The starting design is a 64-residue helical minibinder directed at bacterial 7,8-dihydroneopterin aldolase. All structures and binding effects described here are inferred by computation rather than observed.

Target sequence: MSFDINISGIEAFGKHGIYQSEKNNEQKFLIDIFITIEKLREDNIDNTINYENLVDDSIALVQNESFDLIETLSQKIGKYIIEKYSNLEAFNLKYVKITIHKPETSLSNRTENISVTYHEQLK

Starting binder: SNFTDQMLRIADAAIKEGLKNGYSDDVARVILKSSARKAGISVEDSRKLAVWMLVKYPEAKAAQ

The binder lays its second helix across a mostly helical surface. Its V27 and V30 meet target Y80, with V30 also touching L61, while S34, R37 and K33 make polar contacts with target D57, D56 and E65, respectively. In the preceding loop, Y23 rests on target K84 and S24 hydrogen-bonds to target E83. From the third helix, V43 reaches target Q63.

## Variant 1: Y23W

According to the prediction, the Y23W variant binds about as well as the starting design. Either aromatic ring lies against target K84, and the larger indole finds no additional partner. The starting design remains the running best.

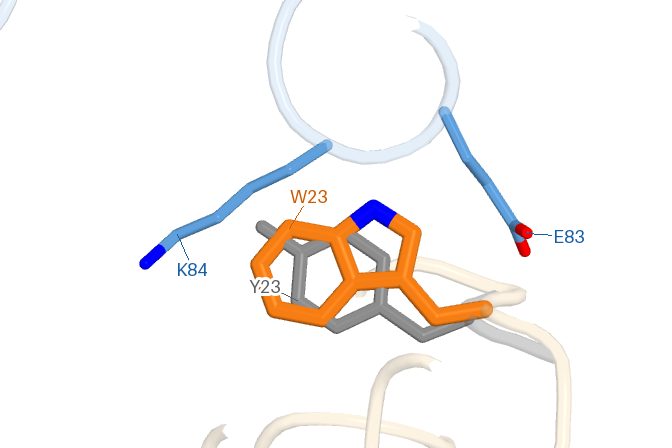
Y23W is shown beside target E83 and K84, with the old side chain gray, the new one orange and target residues blue. Here and below, any dashes link polar atoms that lie close in one sampled model; some don't hold up in repeat predictions, and the text doesn't count them.

## Variant 2: S46Q

Following S46Q, the binder is expected to bind more tightly. Serine in the third helix only grazes target N64, whereas the longer glutamine hydrogen-bonds to it. That bond may help, although contacts also shift elsewhere: binder V27 and I31 gain target K84, and binder K33 loses its salt bridge to E65. This becomes the running best.

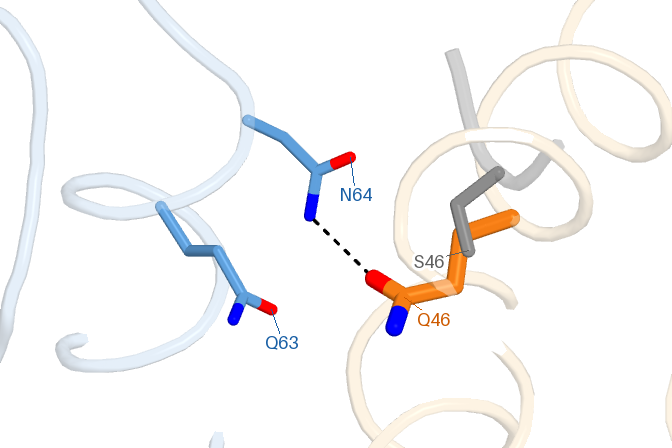
S46Q is shown with target Q63 and N64.

## Variant 3: Y23N/V30A/I31H/K38T

The binder is modified through Y23N/V30A/I31H/K38T, and its predicted affinity falls sharply. No reliable bound arrangement emerges. The original side chains cover target L61, Y80 and K84 and pair with target E52 and D56, so the changes plausibly remove both nonpolar surface and charge attraction.

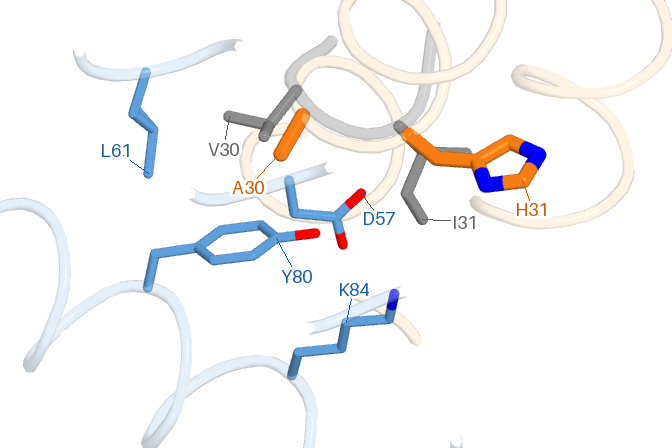
V30A and I31H are overlaid on the earlier design's pose, near target D57, L61, Y80 and K84.

## Variant 4: Y23W

With Q46 present, the Y23W variant is predicted to bind worse than the running best. Tryptophan still touches target K84, but binder V27 and I31 no longer do, and binder K38 loses target E52. Restored polar contacts with target E83 and E65 apparently fail to compensate.

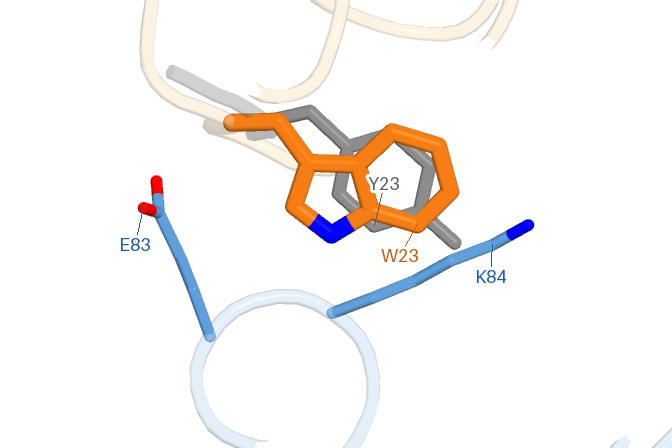
Y23W is shown with target E83 and K84.

## Variant 5: V43I

Following V43I, the binder is expected to bind about as tightly as the running best. The extra carbon extends this third-helix contact from target Q63 to N64 as well, without evident benefit, and valine stays.

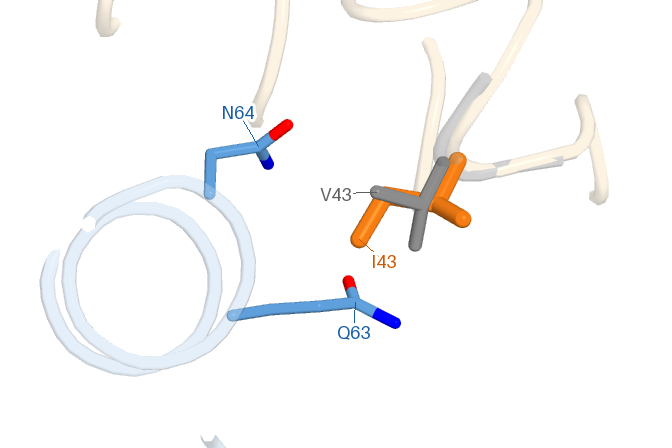
V43I is shown with target Q63 and N64.

## Variant 6: V30I

The change is V30I, and computed affinity drops steeply. Isoleucine meets the same target residues as valine, L61 and Y80. Elsewhere, packing against target K84 thins and the salt bridge to target E52 disappears, while other polar contacts form. These exchanges do not readily explain so large a loss.

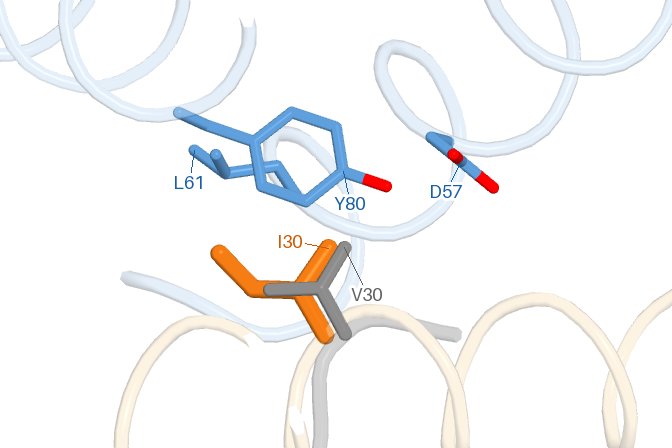
V30I is shown with target D57, L61 and Y80.

## Variant 7: D5E/R29K/V30I/K33F

According to the prediction, D5E/R29K/V30I/K33F binds better than the running best. In the second helix, K29 forms a salt bridge with target E65, where arginine has no lasting partner. Binder I30 touches target D57 as well as L61 and Y80, and F33 replaces lysine against target N64. Position 5, in the first helix, stays unengaged.

Since V30I alone is harmful, its effect seems to depend on its neighbours, but no single change can take the credit. All four are carried forward.

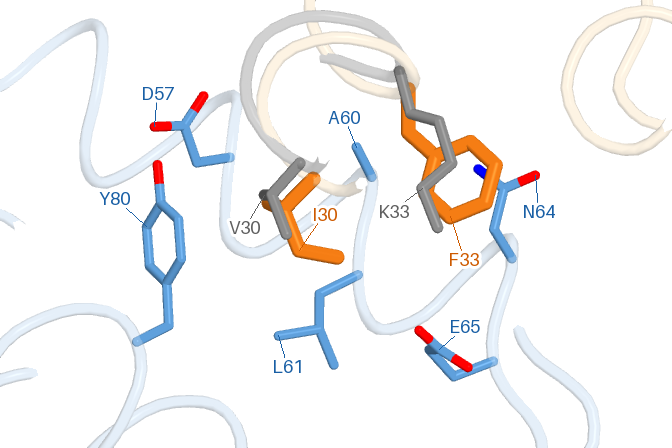
V30I and K33F are shown with target D57, A60, L61, N64, E65 and Y80.

## Variant 8: D26E

After D26E, modelled binding is about as tight as before. Aspartate at this second-helix position makes no persistent contact, while the longer glutamate brings its negative charge near target E65. Any repulsion appears small, and the change is not kept.

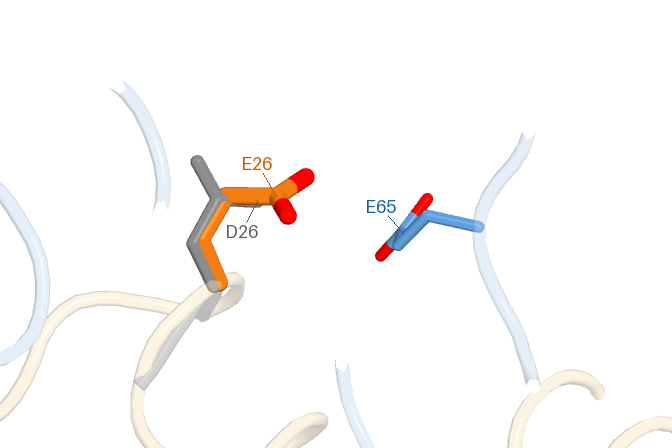
D26E is shown with target E65.

## Variant 9: E17D/I30F/R37F/R47K

With E17D/I30F/R37F/R47K, predicted affinity falls far below that of the running best. Binder F37 lies against target D56, I59, A60 and Q63 but cannot replace arginine's salt bridge to D56, and binder K38 loses its bridge there too. Leaving that carboxylate unpaired is one likely cost. Other changes may contribute: F30 brings a bulky ring to target E65, K47 gives up a hydrogen bond to the target Q63 backbone, and D17 loses a faint contact with target K84.

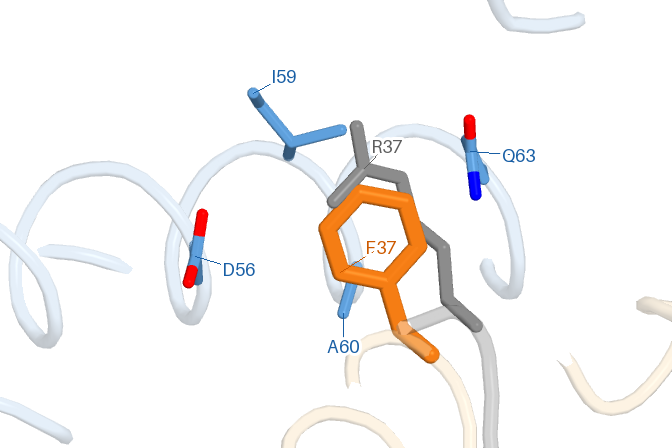
R37F is shown with target D56, I59, A60 and Q63.

## Variant 10: V43I

In this newer background, the V43I variant is predicted to bind much like the running best. Both side chains touch only target Q63, so the added bulk seems to offer little. Valine is retained.

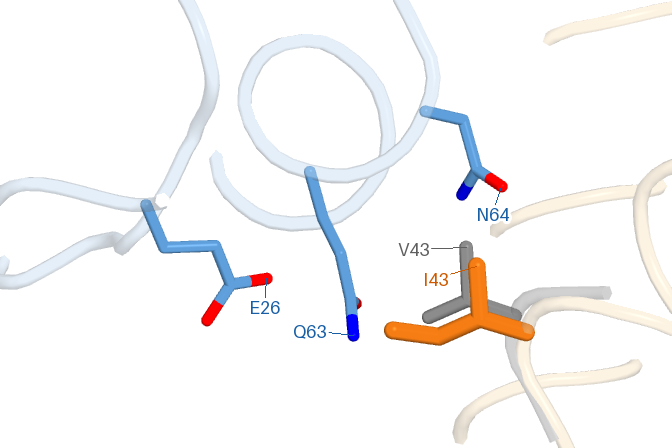
V43I is shown with target E26, Q63 and N64.

## Variant 11: Y23E/S24R/R37V/V43Y

Following Y23E/S24R/R37V/V43Y, the binder is expected to bind far less tightly, and its placement becomes uncertain. The changes remove the serine that bonds to target E83 and the arginine that pairs with target D56, while altering the residues against target K84 and Q63. Their separate costs cannot be told apart.

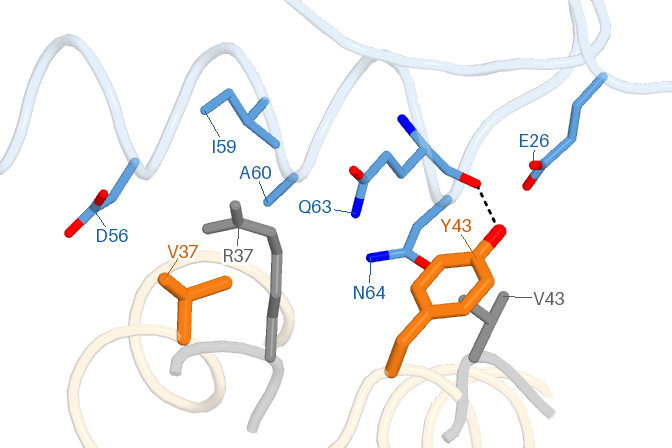
R37V and V43Y are shown with target E26, D56, I59, A60, Q63 and N64.

## Variant 12: Y23W

The running best is modified through Y23W, and its computed affinity holds roughly steady. The loop keeps its contact with target K84, which binder I31 now also touches. The larger ring again brings no clear advantage, so tyrosine stays.

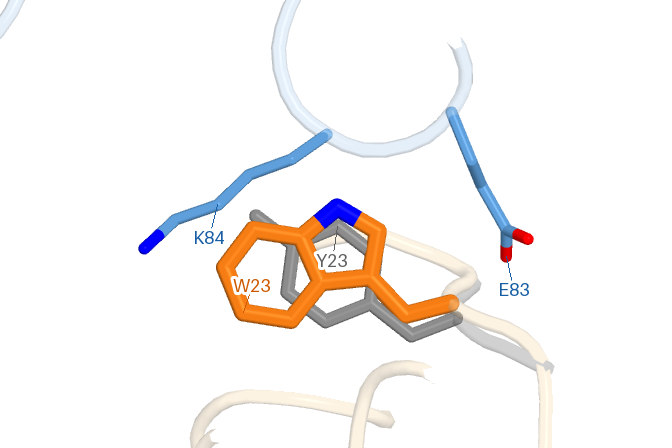
Y23W is shown with target E83 and K84.

## Variant 13: Q46S

According to the prediction, the Q46S variant binds better than the running best. Restoring serine sacrifices the hydrogen bond to target N64, and binder R47 releases the target Q63 backbone, but binder F33 gains contact with target E65. Perhaps a small residue at position 46 lets the ring settle, whereas glutamine is useful when position 33 is lysine. The reversion is carried forward.

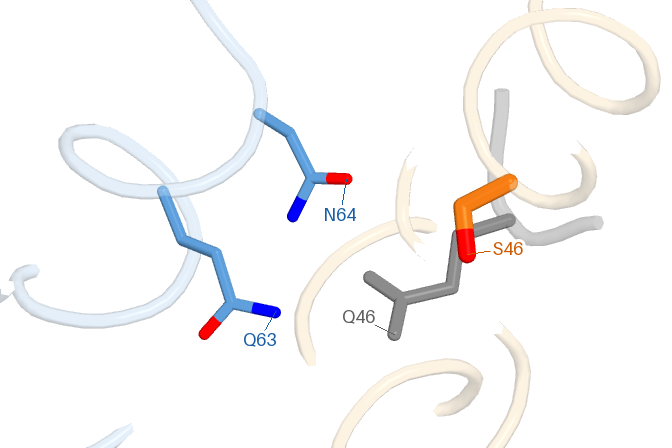
Q46S is shown with target Q63 and N64.

## Variant 14: Y23M

Following Y23M, binding is predicted to weaken. Methionine still lies against target K84, so the contacts alone give no explanation. A flat ring may support the lysine's hydrocarbon chain better than a flexible thioether does.

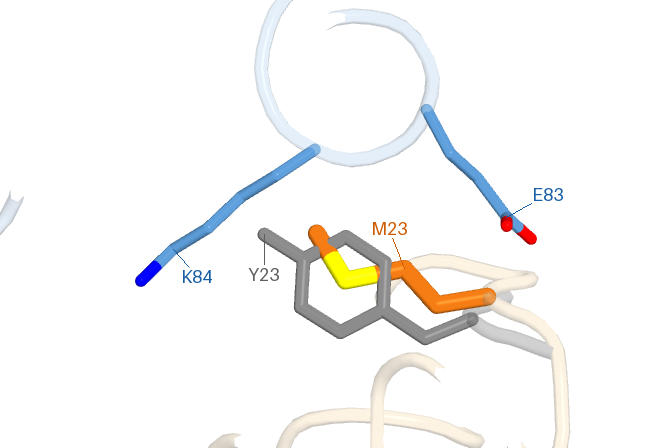
Y23M is shown with target E83 and K84.

## Variant 15: V27Y/S34I/R37M/R47H

The changes are V27Y/S34I/R37M/R47H, and modelled affinity falls greatly, leaving no dependable picture of the complex. Isoleucine and methionine cannot reproduce the side-chain bonds to target D57 and D56, and tyrosine may crowd target Y80 and E83. Histidine may also be too short to reach the target N64 backbone as arginine does.

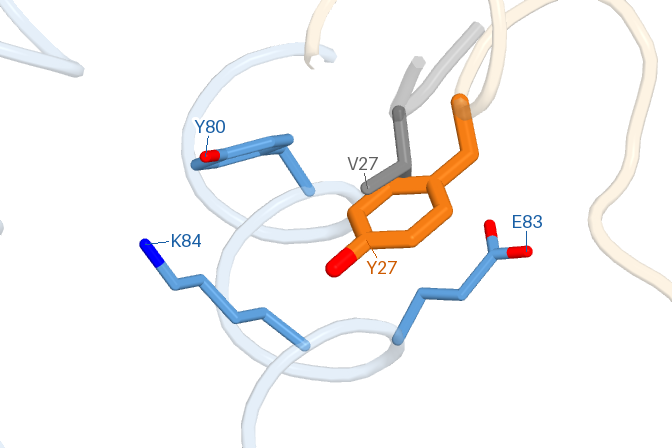
V27Y is shown with target Y80, E83 and K84.

## Variant 16: R47K

The R47K variant is predicted to bind about as well as the running best. Lysine rests against target N64 instead of hydrogen-bonding to its backbone, suggesting that this bond is dispensable. Arginine is kept.

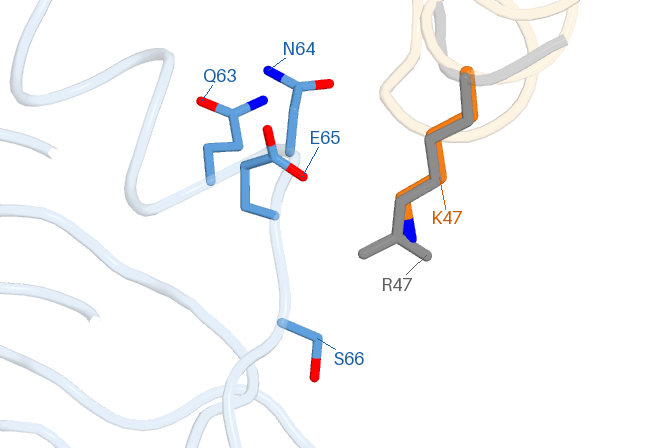
R47K is shown with target Q63, N64, E65 and S66.

## The final design

Variant 13 is the overall best and is predicted to bind far better than the starting design, from which it differs by D5E/R29K/V30I/K33F.

Final binder: SNFTEQMLRIADAAIKEGLKNGYSDDVAKIILFSSARKAGISVEDSRKLAVWMLVKYPEAKAAQ

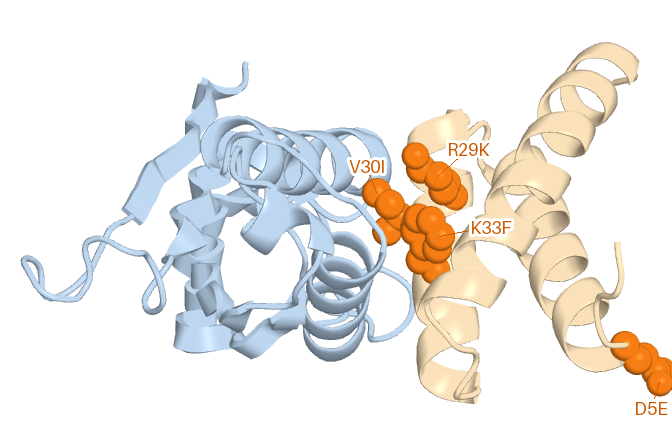
The final complex is shown with the target pale blue, the binder pale orange and side chains that differ from the start as orange spheres.

The predictions favor a second helix with compact nonpolar side chains at positions 27 and 30, covering the target's L61 and Y80 patch, and polar partners for the surrounding acids: R37 and K38 for target D56, S34 for D57 and K29 for E65. Binder I30 is favored only in the combination that includes K29 and F33, and with F33 against target N64 and E65, serine is preferred to glutamine at position 46. In the loop, tyrosine at 23 suits target K84 and serine at 24 bonds to target E83. Binder positions 43 and 47 tolerate conservative changes.

The predictions disfavor methionine at 23, show no gain from tryptophan there, and go strongly against every combination that replaces R37 or strips several established contacts at once. An added contact is no guarantee of improvement, because the value of a side chain can depend on its neighbours.